Substitutions in a minibinder against an MD-2-related lipid-recognition protein

The target is an MD-2-related lipid-recognition domain-containing protein from Schistosomatidae.

Target sequence: MVALWFVSLLLVCLVHSEPYRDCGSKVGKLHSLTVTPCDRIPCALYKGRNATVTIEFSTQETVKDGHISVHGVIAHVPVPFPLDNSKLCNFVSPVCPLTPSIENYTHTYSLYVSTSYPSISLTIRWELQDSSNEDIVCVEFPVQLI

Starting binder sequence: QVQFTPEEVAEYKRIGKIMVAFLGPDMFKEFVRKQVAAIAPNDTSETSRMFLFWLQMIDSGKFKELVQ

Backbone model:
């Protein structure tokens, strides 16, 4: 068990994990991002299928309400990607209100990738925001649409 | 009327087709007009030039050239 953890750490050092960056987390702290499925790096999003984003994070303030904001960055332009449901509290565990006493929250959201989208590479900007539109978490990560 | 090089025309059309595919025609036109309205005076950035190119295509009746 411990040896498997050491092997995993070595693999991260030798093989690039899903590249992501913090783009302005303010109210909270970004712990990690996972995109599922991910059969290559950068992760491929398959048209006509769902892709799941999982964000581990914490908050420095109590958040009773919030929303999710997603953009596709194309030629340096953040293009809004509308969500069917952008209520943060519907997509987080443990449940809202978010409190600083909980060390980790998990945000999980499944996106349908439209068959009408072009086959391109782009950067996704994924923001979890409080009711004042301040970023709890801001993460950017590259994807390939195929 | 703002002038564009042949290289700019080719690249901005290529990107424009991608943007129209993502947004659809109506939302793309609305997005372009909103972005151009927000361009600061004396902005000479590549991004602003690209939005001005798309607006010119829309207003001159050439929008069809951005649809695949």
């Amino acid at each position: 068990m411990v040896a498997l953890w050491f092997v995993s750490l070595l693999l991260v050092c030798l093989v690039h994990s899903e590249p992501y960056r913090d783009c302005g987390s303010k109210v909270g702290k970004l712990h990690s991002l996972t995109v599922t499925p991910c059969d290559r790096i950068p992760c491929a999003l398959y048209k006509g299928r769902n892709a799941t984003v999982t964000i581990e994070f914490s908050t420095q303030e109590t958040v009773k309400d919030g929303h999710i904001s997603v953009h596709g960055v194309i030629a340096h332009v953040p293009v809004p990607f509308p969500l069917d449901n952008s209520k943060l509290c519907n997509f987080v565990s443990p449940v809202c209100p978010l409190t600083p006493s909980i060390e980790n929250y998990t945000h999980t959201y499944s996106l349908y990738v439209s068959t009408s989208y072009p086959s391109i590479s782009l950067t996704i900007r994924w923001e979890l925001q409080d009711s004042s539109n301040e970023d709890i978490v801001c993460v950017e990560f590259p994807v390939q649409l195929i | 009327q703002v002038q564009f090089t042949p290289e700019e025309v080719a690249e901005y059309k290529r990107i424009g087709k991608i943007m129209v595919a993502f947004l659809g025609p109506d939302m793309f036109k609305e997005f372009v007009r909103k972005q151009v309205a927000a361009i600061a005076p004396n902005d000479t950035s590549e991004t602003s030039r690209m939005f001005l190119f798309w607006l010119q295509m829309i207003d001159s009746g050439k929008f069809k050239e951005l649809v695949q």

Every structure and effect described here is predicted, and none comes from measurement.

1. Q: How do F22W and M50V together affect the binding strength of the starting design, our first reference? A: Predicted binding strength decreases. In the binder, Phe22 in helix 1 rests against target Ile74, Tyr117 and Pro118, while Met50 in helix 3 meets target Ala75. With a larger ring at one site and a shorter chain at the other, the candidate cannot be placed reliably on the target. Neither substitution can be blamed alone, and both are dropped.

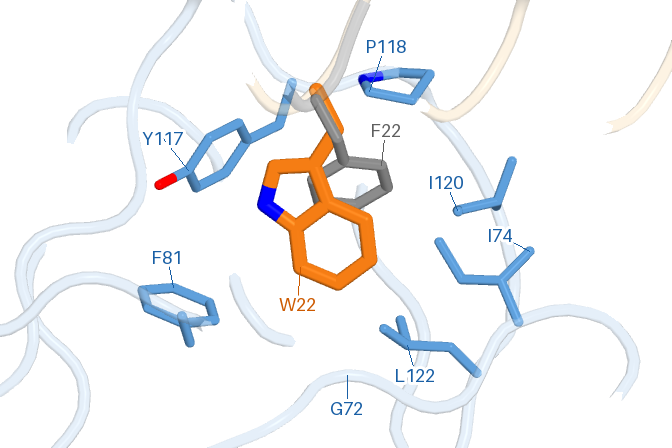
F22W is shown near target Ile74, Tyr117 and Pro118, with the old side chain gray, the new one orange and target residues blue. These views use one predicted model apiece and draw its polar contacts as dashes; a bond that most other predictions lack is treated as absent in the text.

2. Q: Would I18S be worth keeping? A: No, predicted binding declines sharply. Binder Ile18 in helix 1 lies against target Ile120, and with serine no dependable binding arrangement emerges. A small polar side chain probably cannot cover this hydrophobic strand residue.

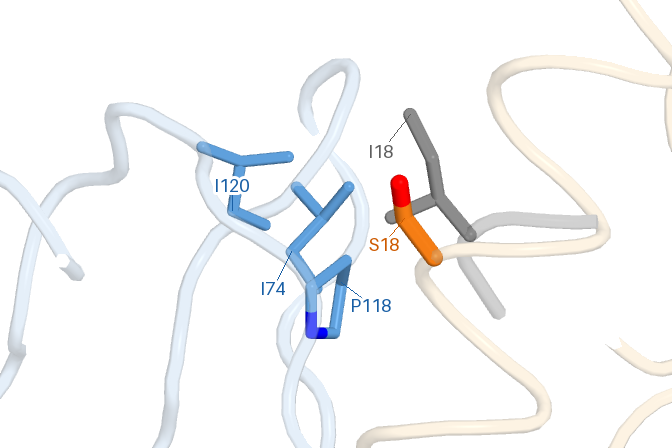
I18S is shown with target Ile74, Pro118 and Ile120.

3. Q: Would swapping the reference for the L23D candidate improve our hit? A: No, it is a predicted setback. Binder Leu23 in helix 1 contacts target Val79, whereas the aspartate candidate has no clear docking position. Burying a charge against valine is likely costly, and leucine stays.

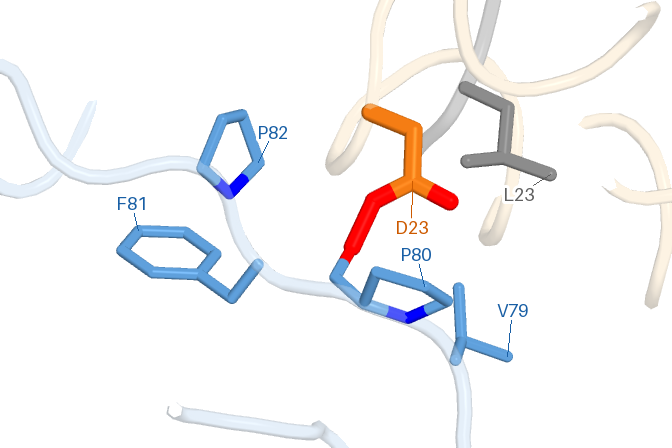
L23D is shown with target Val79, Pro80, Phe81 and Pro82.

4. Q: Does F31W improve binding to the target? A: Yes, in the prediction. Binder Phe31 in helix 2 touches target Val77 and Pro80, and tryptophan keeps both while adding Val79. Elsewhere, binder Leu23 gains target Pro80, and binder Met27 gains target Pro82. The broader ring seems to cover this nonpolar strand more fully. This candidate becomes the reference.

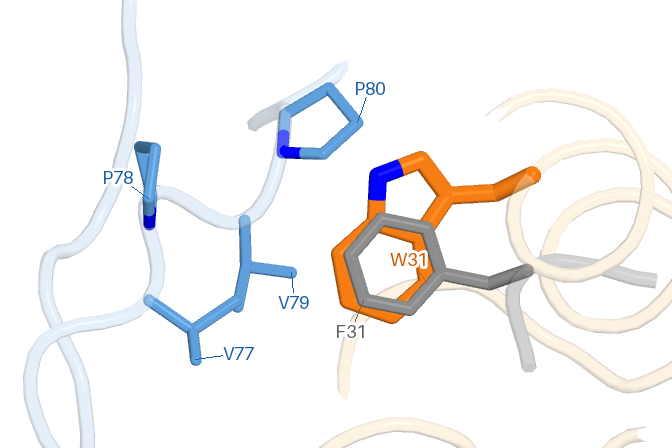
F31W is shown with target Val77, Pro78, Val79 and Pro80.

5. Q: Is the M19I candidate expected to keep, gain or lose binding? A: It is expected to gain a great deal. Binder Met19 in helix 1 reaches target Ile74, Val77 and Val79, while isoleucine retains only Ile74 and Val79. The contacts alone do not explain the gain, though a stiffer, branched side chain may fit more snugly. M19I joins the reference.

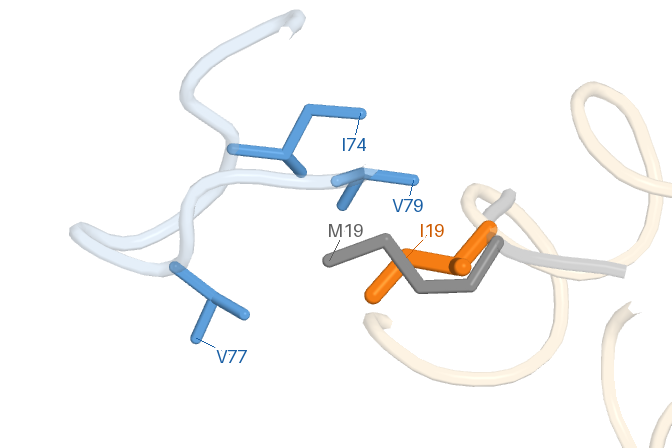
M19I is shown with target Ile74, Val77 and Val79.

6. Q: Suppose M27F is swapped in. Would that be an upgrade? A: No, the prediction is more of a wash. Binder Met27 in helix 2 leans on target Pro82, and phenylalanine also reaches Pro80. Aromatic rings often sit well on proline, but the added contact brings no clear benefit, so methionine stays.

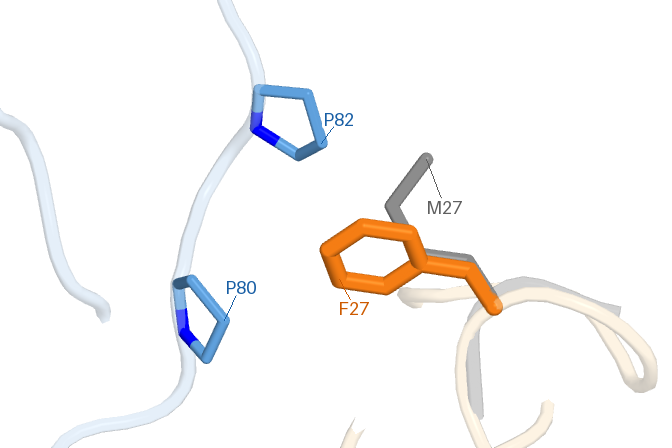
M27F is shown with target Pro80 and Pro82.

7. Q: What impact does F51M have on binding strength? A: Predicted strength is essentially unaffected. Binder Phe51 in helix 3 sits against target Val77, which methionine only grazes. That contact appears dispensable, perhaps because binder Trp31 also covers the valine. The reference is unchanged.

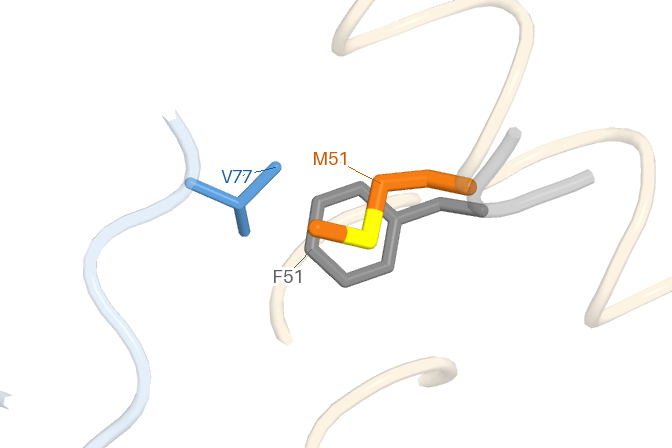
F51M is shown with target Val77.

8. Q: If W31A were adopted, would it be worth keeping? A: No, modelled binding declines steeply. Alanine removes the binder ring that spans target Val77, Val79 and Pro80, leaving no trustworthy model of the complex. Together with the gain from F31W, this suggests that a large nonpolar surface matters here. Trp31 stays.

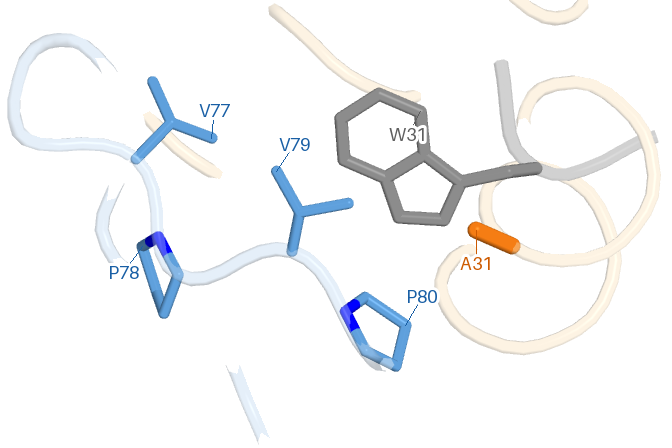
W31A is shown with target Val77, Pro78, Val79 and Pro80.

9. Q: Would replacing the reference with the A21K and T47L candidate improve our hit? A: Yes, it is a predicted improvement. Binder Lys21 in helix 1 contacts target Pro118, as alanine does. In helix 3, binder Leu47 settles against target Val77, which threonine only brushes. Meanwhile, binder Ile19 trades target Ile74 for Val77, and binder Phe51 loses that valine. Leucine plausibly offers better hydrophobic cover, but neither substitution is tested alone, so the credit cannot be divided. Both enter the reference.

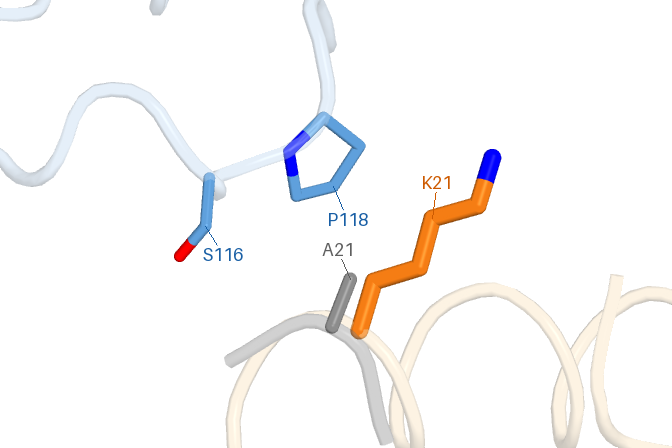
A21K is shown with target Ser116 and Pro118.

10. Q: Does F22L improve binding? A: No, it is predicted to be roughly neutral. Binder Phe22 now contacts target Ile74, Tyr117, Pro118, Ile120 and Leu145. Leucine keeps the target loop residues Tyr117 and Pro118 and exchanges the others for Val79 and Phe81. An aromatic ring thus seems optional, although the reference keeps it.

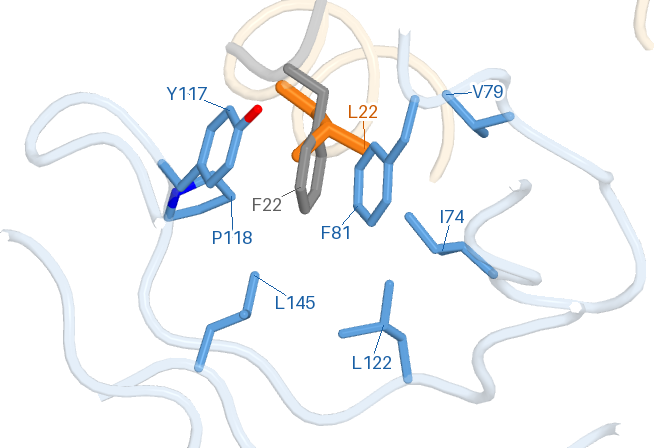
F22L is shown with target Ile74, Val79, Phe81, Tyr117 and Pro118.

11. Q: Should we expect the L23N candidate to keep, gain or lose binding? A: It is expected to lose binding. Binder Leu23 lies against target Val79 and Pro80, and asparagine replaces that packing with a hydrogen bond to the Pro80 backbone. The bond apparently fails to repay the lost hydrophobic contact. As with L23D, leucine is retained over the polar alternative.

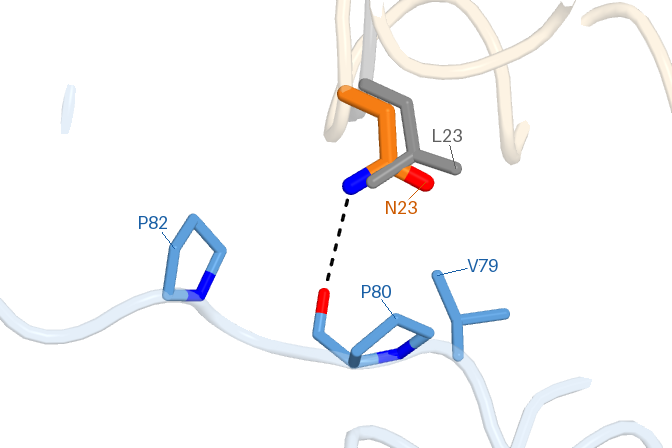
L23N is shown with target Val79, Pro80 and Pro82.

12. Q: Suppose E46R is introduced. Is that an upgrade? A: No, computed binding is about level. Binder Glu46 in helix 3 has no lasting contact with the target, and arginine merely skims target Ala75. The position is probably too peripheral for the charge reversal to matter, and glutamate stays.

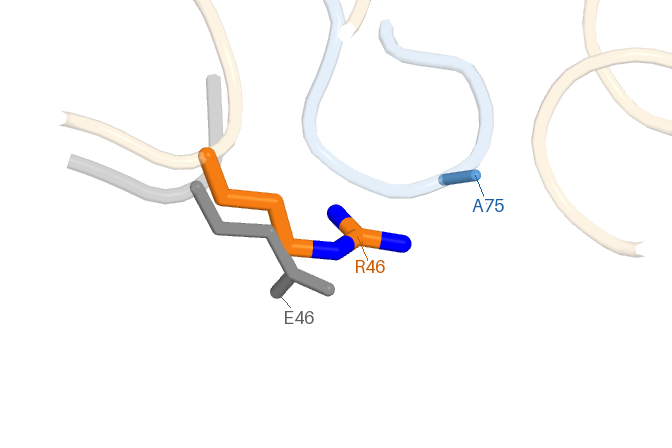
E46R is shown with target Ala75.

13. Q: What does F22I do to binding strength? A: Predicted strength hardly moves. Binder Ile22 holds on to target Tyr117 and Pro118 but gives up Ile74, Ile120 and Leu145. As with leucine, a hydrophobic side chain against the target loop appears sufficient. The substitution is not carried forward.

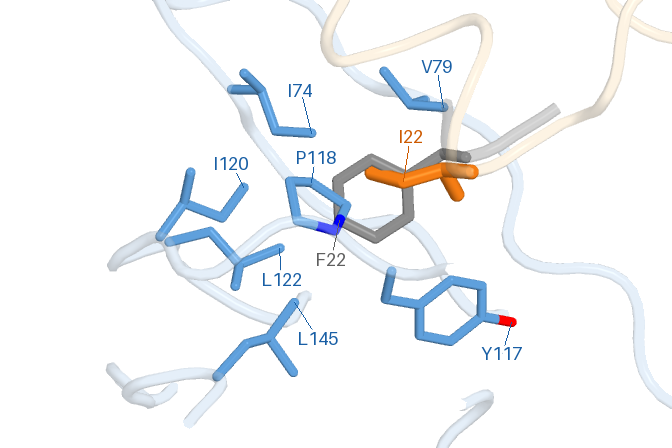
F22I is shown with target Ile74, Tyr117, Pro118, Ile120 and Leu145.

14. Q: Would F22Y be worth adopting? A: No, predicted binding declines. Binder Tyr22 keeps target Tyr117 and picks up Val79 and Phe81, but loses Ile74, Pro118, Ile120 and Leu145. The added hydroxyl may suit these nonpolar surroundings poorly and push the ring away from target Pro118, which phenylalanine, leucine and isoleucine all touch. The reference stands.

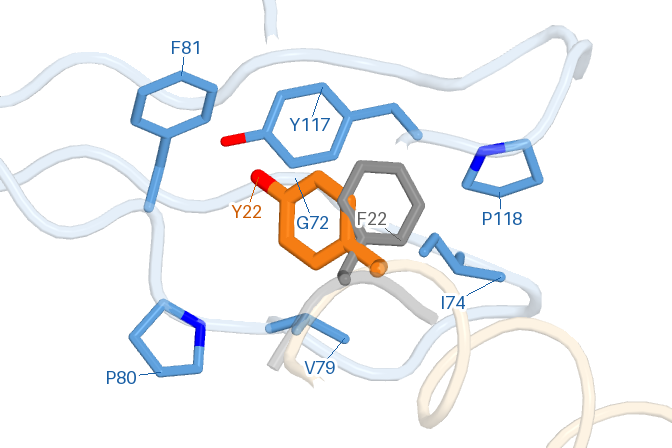
F22Y is shown with target Ile74, Val79, Phe81, Tyr117 and Pro118.

15. Q: Would exchanging the reference for the M27R candidate improve our hit? A: No, it is predicted to be a lateral change. Binder Arg27 meets target Pro82 just as methionine does, possibly using its carbon chain while the charged tip stays in water. Methionine remains.

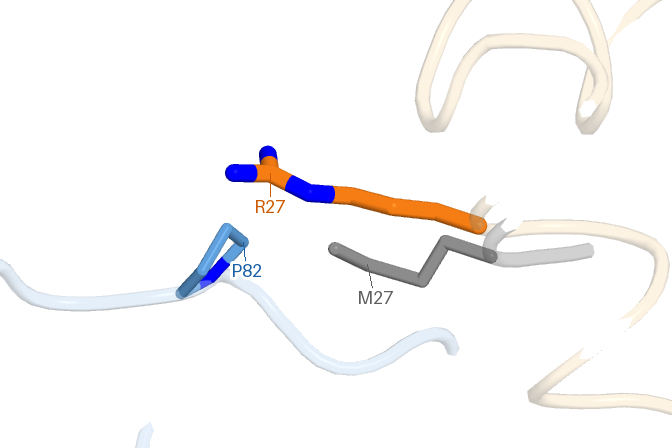
M27R is shown with target Pro82.

16. Q: Does combining F22L and M27R improve binding? A: No, the modelled effect is roughly neutral. Binder Leu22 retains target Tyr117 and Pro118 while losing Ile74, Ile120 and Leu145, and binder Arg27 preserves the contact with target Pro82. Each substitution is tolerated alone, and pairing them adds no evident advantage. Neither is kept.

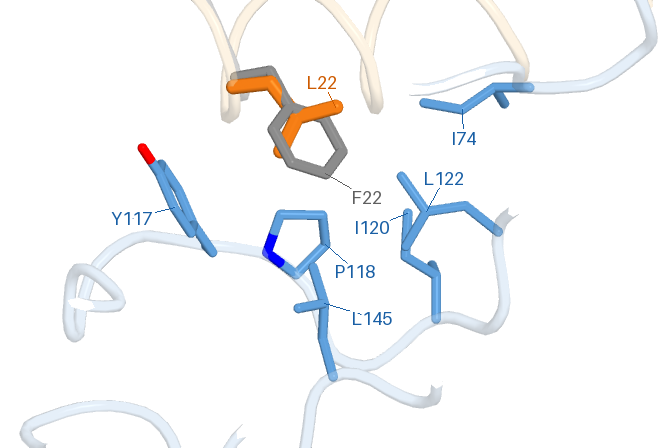
F22L is shown with target Ile74, Tyr117, Pro118, Ile120 and Leu145.

The best design overall is candidate 9, which carries M19I, A21K, F31W and T47L. It is predicted to bind far better than the starting design, and its interface is modelled with confidence.

Final binder sequence: QVQFTPEEVAEYKRIGKIIVKFLGPDMFKEWVRKQVAAIAPNDTSELSRMFLFWLQMIDSGKFKELVQ

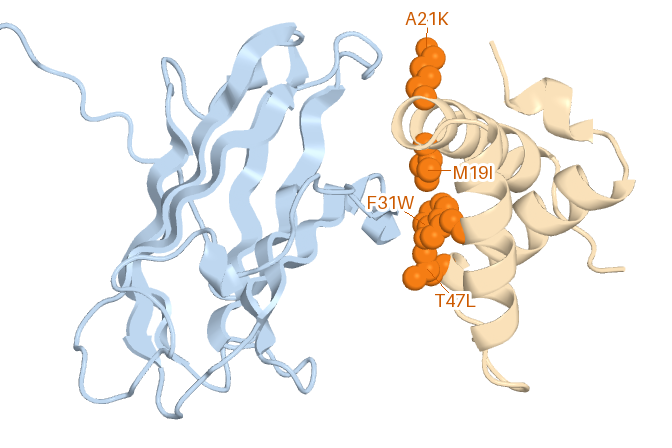
The whole final complex is shown with the target pale blue, the binder pale orange and side chains that differ from the start as orange spheres.

Against this target, the predictions favor hydrophobic cover for strand residues Ile74, Val77, Val79 and Pro80 and loop residues Tyr117 and Pro118. On the binder, that means a broad tryptophan ring at 31, isoleucine at 18 and 19, and leucine at 23. Position 22 does about equally well with phenylalanine, leucine or isoleucine. Binder Lys21 and Leu47 are favored as a pair, while binder Ile15 and Trp54, which touch target Ala75 and Val77 respectively, remain untested. Binder positions 27, 46 and 51 tolerate the substitutions tried.

The predictions argue against serine at binder position 18, aspartate or asparagine at 23, tyrosine at 22, alanine at 31, and F22W combined with M50V. On this surface they favor well-fitted nonpolar side chains at the central positions, even where a polar replacement offers a hydrogen bond.